Student: The target is a bacterial BrnT family toxin.

Target sequence: MFKFEWDDQKAASNLRKHGVSFDEAVSVFGDAMALTFADTDHTEVEDRSRTYGMSNKARLLVVIHTERRNGTRIISARKATRYEKGIYKNG

Starting minibinder: GDPNGDLTPEQEERLNQYAEAYFYYQRQYFIAKAAGDKEAARKARAQIRKVSKENSAYEEELAQ

The two are predicted to dock like this:
Amino acid sequence: MFKFEWDDQKAASNLRKHGVSFDEAVSVFGDAMALTFADTDHTEVEDRSRTYGMSNKARLLVVIHTERRNGTRIISARKATRYEKGIYKNG
Amino acid sequence: GDPNGDLTPEQEERLNQYAEAYFYYQRQYFIAKAAGDKEAARKARAQIRKVSKENSAYEEELAQ
């Protein structure tokens, strides 16, 4: 099983700014209905993926992440907007 | 963004615009792939990358 990683200072800032811990963000990856959107051409340093998924607190989150050799690095996470919830339901 | 996950109306609107554009181009990409139209698929993916980069930069700004 691969690992999740993150910068602890970014995790603290994200919790402060968005009210979402990165531990909760990790739970999104257990959502079988999660939707992931990625730039699969890695021609840029900032290539990122974003995942919409239900967390273990029953909140729909948007998680920005990048893939590493043996895991996933979490960059940011927040609650989905009402509009984004509509997209997730219809997707 | 607010510490409790609340966004200002301006921030929410901008995030919604990114989400709408992202979904639109993802749909165009899948339509092109299903049709075997490699050039349309390439063009749609380029738009996805552009929206994704702009959105990711903004999301990181909000999280700081």

All structures and binding effects here are predictions, not experimental measurements.

What does D2Y/E12N do to the binder?

Tutor: Binder Asp2, in a loop, has no stable target contact, while Glu12 in helix 1 rests against target Thr81. The pair ranks worse than the start and has no reliable pose, so neither mutation can be singled out.

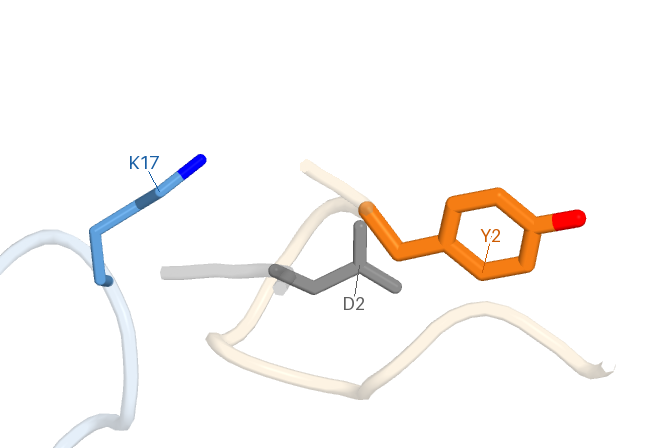
D2Y with target Lys17, showing the old side chain in gray, the new one in orange and the target residue in blue. Here and below, any dashes link polar atoms that lie close in one sampled model; only those that persist from model to model count as bonds in the text.

Student: What about G5L/E20D?

Tutor: The binder's loop residue Gly5 grazes target Lys79, and Glu20 in helix 1 lies against target Tyr83. This variant comes out behind in the prediction, with its placement uncertain. The shorter aspartate may reach the ring less well.

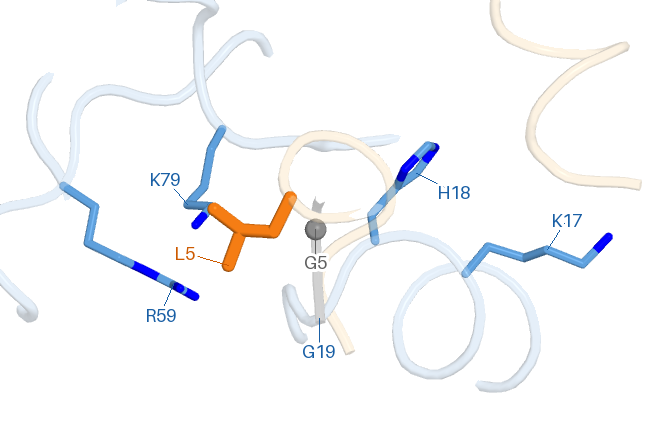
G5L laid onto the earlier design's pose, with target Lys17, His18 and Lys79.

Student: And L7M/A19S?

Tutor: Binder Leu7, in the loop, brushes target Thr81, and Ala19 in helix 1 sits against target Glu84. The trial ranks worse. There is no dependable pose to show which mutation is responsible.

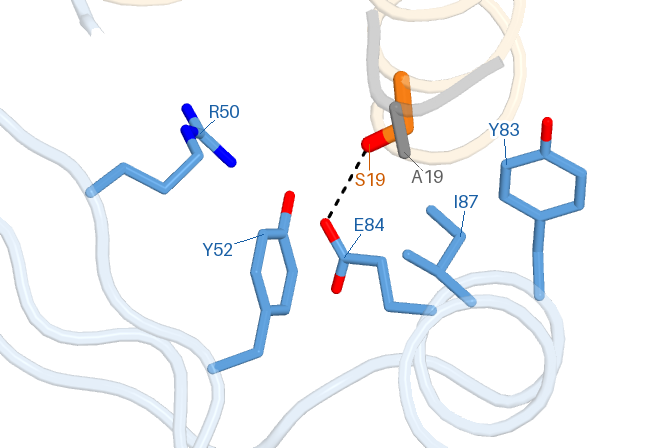
A19S with target Tyr83, Glu84 and Ile87.

Student: How does L7H/E20Y fare?

Tutor: These replace the binder's leucine near target Thr81 and its glutamate on target Tyr83. Together they are predicted to weaken binding. The complex is too uncertain for contacts to explain why.

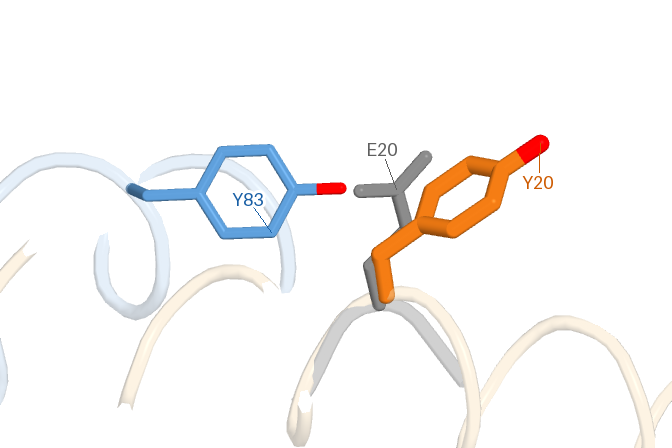
E20Y with target Tyr83.

Student: What does L7E do alone?

Tutor: It puts a negative charge where binder Leu7 lightly touches target Thr81. It ranks worse, without a trustworthy pose. This position may prefer a hydrophobic side chain.

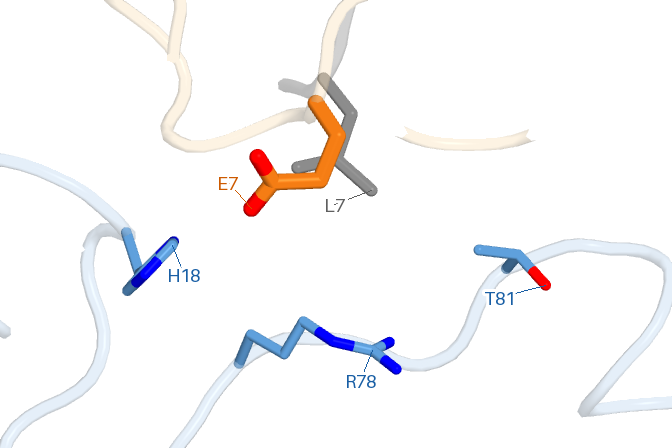
L7E with target His18, Arg78 and Thr81.

Student: And G5L alone?

Tutor: Replacing the binder glycine that grazes target Lys79 leaves the ranking about the same. Leu5 finds no lasting target contact. This suggests that E20D caused the loss in their earlier pairing.

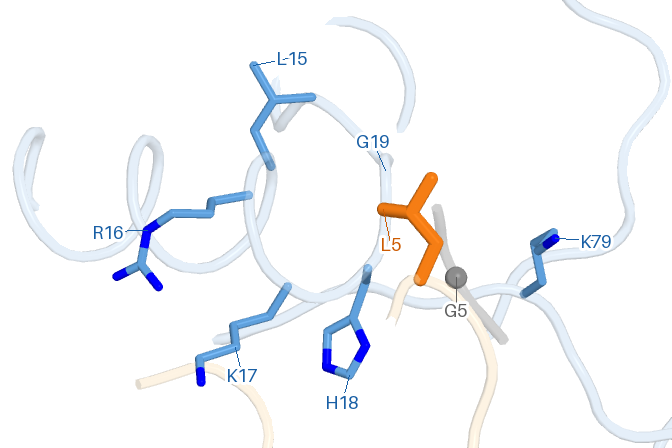
G5L with target Lys17, His18 and Lys79.

Student: What happens with R45V?

Tutor: Binder Arg45, in helix 2, just reaches target Thr40 and Asp41. Valine comes out behind in the prediction and cannot be placed confidently. Losing a positive charge near the aspartate may matter, as may valine's poorer fit to a helix.

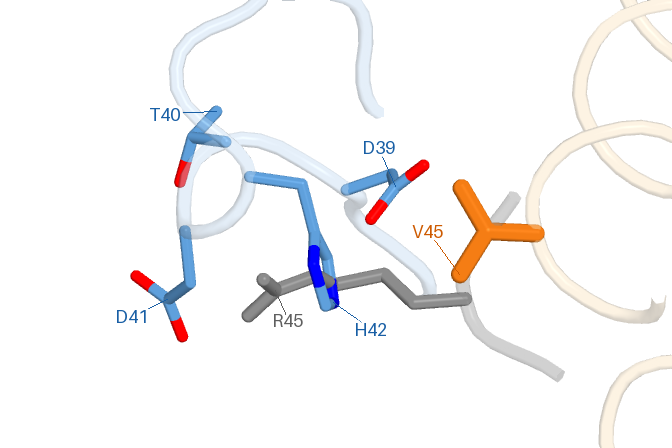
R45V with target Asp39, Thr40 and Asp41.

Student: And with P3E?

Tutor: Binder Pro3 is a loop residue with no regular partner on the target. Predicted binding is essentially unchanged, probably because Glu3 finds no partner either. The start remains the best design so far.

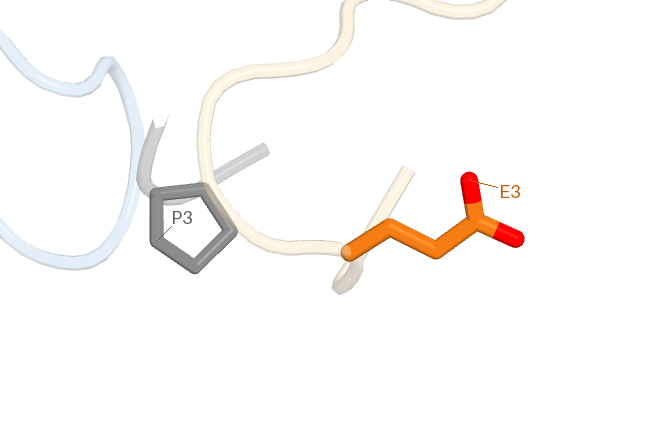
P3E, with the old binder laid onto the new pose and no target residue close enough to draw.

Student: What does N55W do?

Tutor: Binder Asn55, in helix 2, hydrogen-bonds to target Arg50. Tryptophan ranks better and is carried forward. It lies against that arginine, and its broad ring plausibly suits the flat charged group. Elsewhere, binder Asp6 gains a salt bridge to target Lys79, and binder Glu12 a hydrogen bond to the backbone of target Arg82. Some packing is lost, including binder Tyr22 against target Arg50.

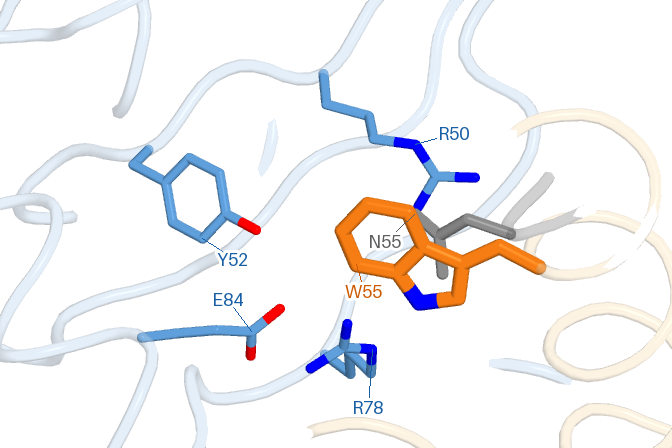
N55W with target Arg50, Tyr52, Arg78 and Glu84.

Student: How about F23W on that design?

Tutor: Binder Phe23, in helix 1, nestles against target Phe37 and Ile87. This mutation ranks far worse and leaves no reliable pose. The hydrophobic patch may lack room for the larger ring.

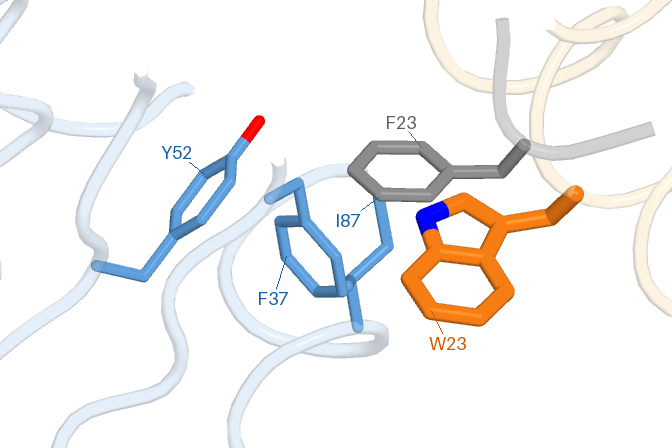
F23W with target Phe37, Tyr52 and Ile87.

Student: And E12R?

Tutor: Binder Glu12 now touches target Thr81 and hydrogen-bonds to the backbone of target Arg82. Reversing its charge is predicted to weaken binding greatly, and the new contacts are uncertain. Arginine cannot accept a backbone hydrogen bond as glutamate can, and the target's nearby positive charges may repel it.

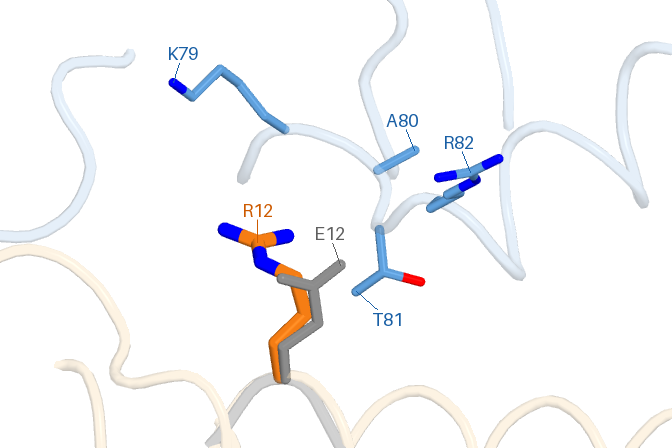
E12R laid onto the earlier design's pose, with target Lys79, Thr81 and Arg82.

Student: What about A63L?

Tutor: Binder Ala63, at the end of helix 2, hydrogen-bonds through its backbone to target Ser13. Leucine comes out far ahead in the prediction and joins N55W in the best design so far. It keeps that bond and fits against target Lys10, Asn14, Lys17 and His18. Lysines have long hydrocarbon stems, so even this polar patch offers surface for leucine to bury. That likely outweighs the lost salt bridge between binder Glu60 and target Arg48.

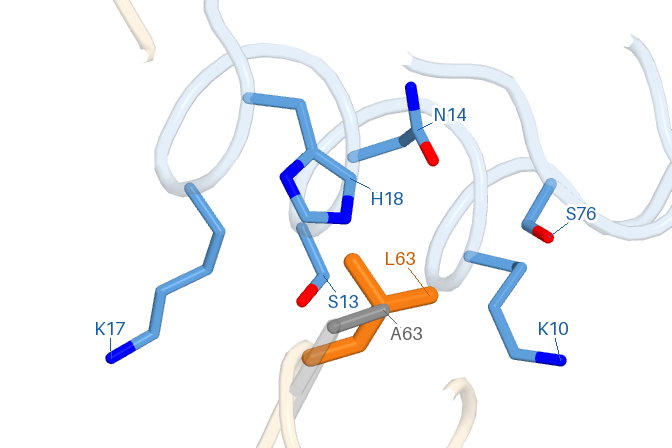
A63L with target Lys10, Ser13, Asn14, Lys17 and His18.

Student: How does E59D/Q64R compare?

Tutor: Binder Glu59, in helix 2, forms salt bridges with target Arg50 and Arg78 and touches target Ile64. The backbone of the binder's terminal Gln64 hydrogen-bonds to target Lys17. The pair ranks worse. The bridges and backbone bond survive, but Asp59 no longer reaches target Ile64, and binder Phe23 loses target Tyr52. The shorter acid may be the cause, though neither mutation is isolated.

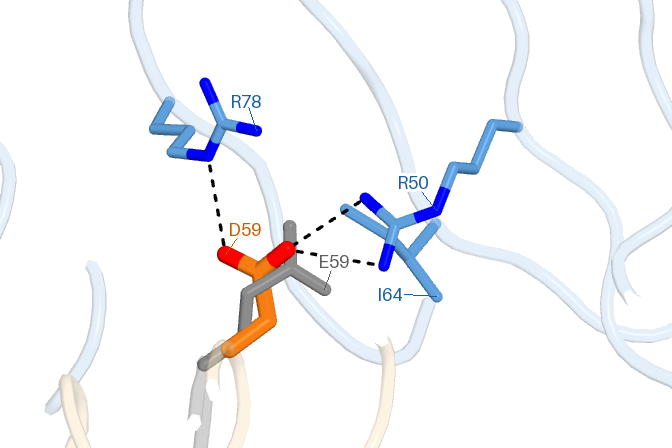
E59D with target Arg50, Ile64 and Arg78.

Student: And Y22N/L62I?

Tutor: Binder Tyr22, in helix 1, leans on target Phe37 and hydrogen-bonds to target Asp39. Binder Leu62, in helix 2, meets target His18. The variant falls behind in the prediction. Asn22 loses the hydrogen bond and only skims target Phe37, while Ile62 hardly reaches target Lys17 and His18. Looser packing at either site could account for it.

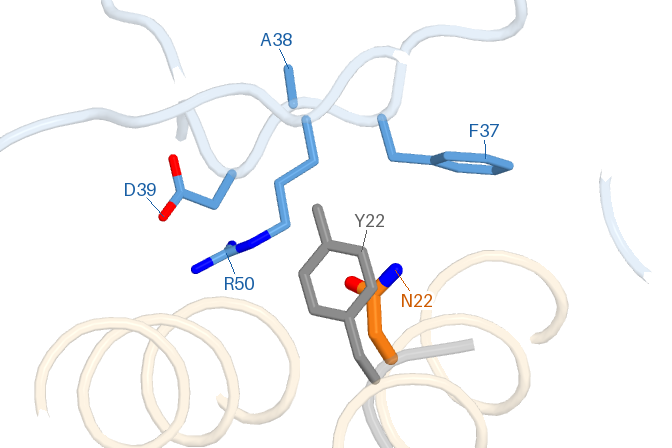
Y22N with target Phe37 and Asp39.

Student: What does E59L do?

Tutor: It replaces the binder glutamate that pairs with target Arg50 and Arg78. The design ranks far worse, with no credible pose. Leucine cannot form salt bridges, so the milder loss with the aspartate variant suggests that charge matters more than length here.

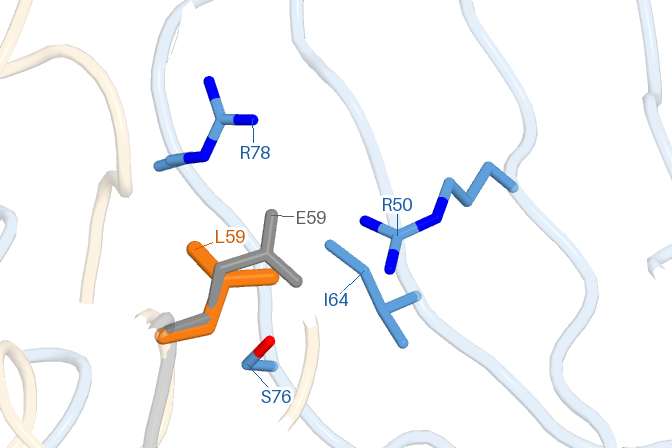
E59L laid onto the earlier design's pose, with target Arg50, Ile64 and Arg78.

Student: How about L7F/E20K?

Tutor: Binder Leu7 now brushes target His18 and Thr81, and binder Glu20 still rests on target Tyr83. The pair is predicted to strengthen binding, and both mutations are kept. Phe7 settles against target His18 and Arg78, while binder Leu62 loses its contact with that histidine. Lys20 stays on target Tyr83. The added aromatic packing is a plausible reason, but the lysine may also contribute.

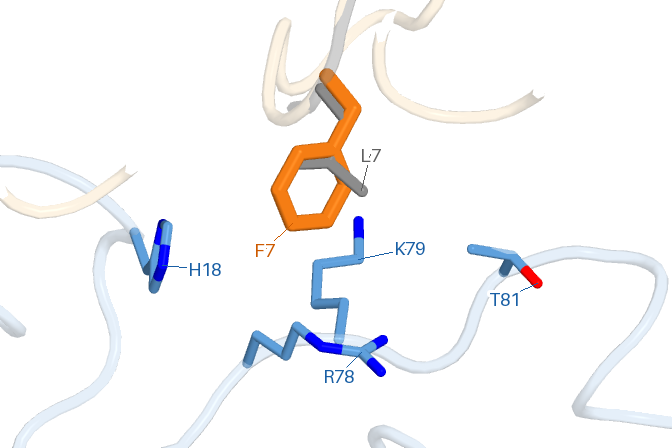
L7F with target His18, Arg78 and Thr81.

Student: And N16D?

Tutor: Binder Asn16, in helix 1, hydrogen-bonds to target Thr81 and touches target Tyr83. Aspartate ranks about level and is not carried forward. It keeps both interactions and adds packing against the threonine, so its similar shape seems to serve equally well.

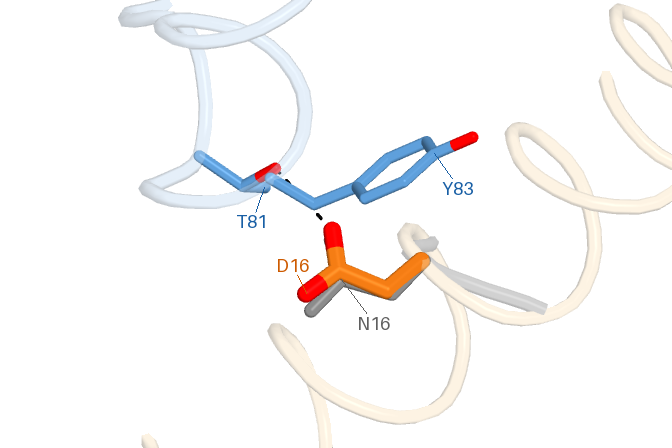
N16D with target Thr81 and Tyr83.

Student: What happens with W55N?

Tutor: This restores asparagine where binder Trp55 covers target Arg50. It ranks far worse than the best design so far. Asn55 still touches the arginine, and binder Tyr22 and Ser56 even gain contacts, so the contacts alone do not explain the drop. Presumably the small amide covers much less surface than the ring.

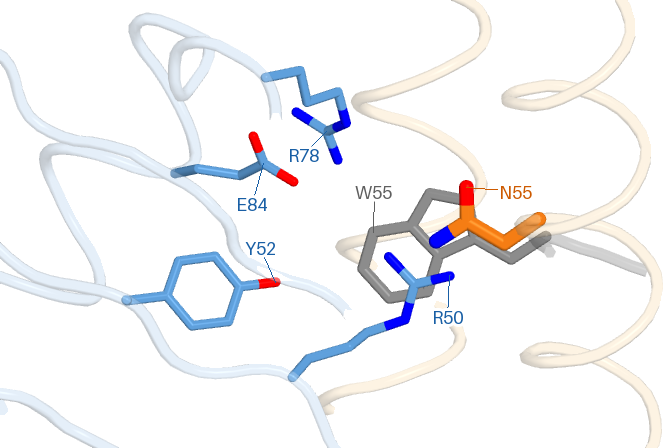
W55N with target Arg50, Tyr52, Arg78 and Glu84.

Student: Which design is best overall?

Tutor: The one carrying L7F/E20K/N55W/A63L, which ranks far better than the start and has a confidently predicted interface.

Its sequence: GDPNGDFTPEQEERLNQYAKAYFYYQRQYFIAKAAGDKEAARKARAQIRKVSKEWSAYEEELLQ

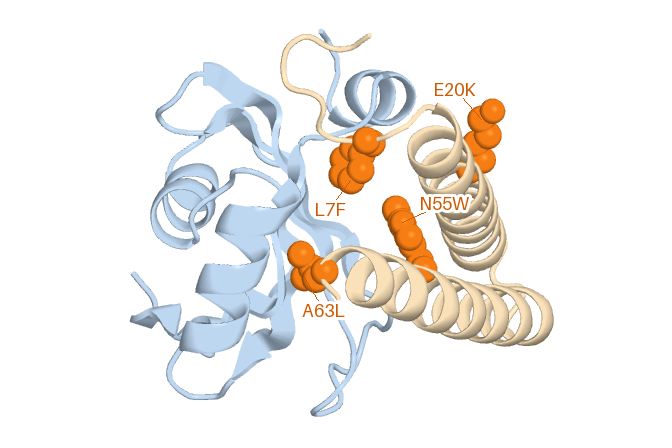
The whole final complex, with the target in pale blue, the binder in pale orange and the side chains that differ from the start as orange spheres.

Student: What does this target want from a binder?

Tutor: The predictions most clearly favor leucine at binder position 63, against the target helix bearing Lys10 to His18, and tryptophan at 55, over target Arg50. They also favor keeping binder Glu59 paired with target Arg50 and Arg78, and binder Glu12 at the backbone of target Arg82.

Binder Tyr22 and Phe23 supply aromatic packing around target Phe37, and either asparagine or aspartate at 16 can hydrogen-bond to target Thr81. Binder Phe7 and Lys20 are supported only as a pair. In the final model, binder Lys33 and Arg45 pair with target Asp41, and binder Arg49 with target Glu44 and Asp47, so positive side chains appear to suit that acidic loop.

On the binder, the predictions argue against removing the charge at 59, reversing it at 12, enlarging Phe23 to tryptophan, or placing glutamate at 7 or valine at 45. The mutations tried at loop positions 3 and 5 make little predicted difference by themselves.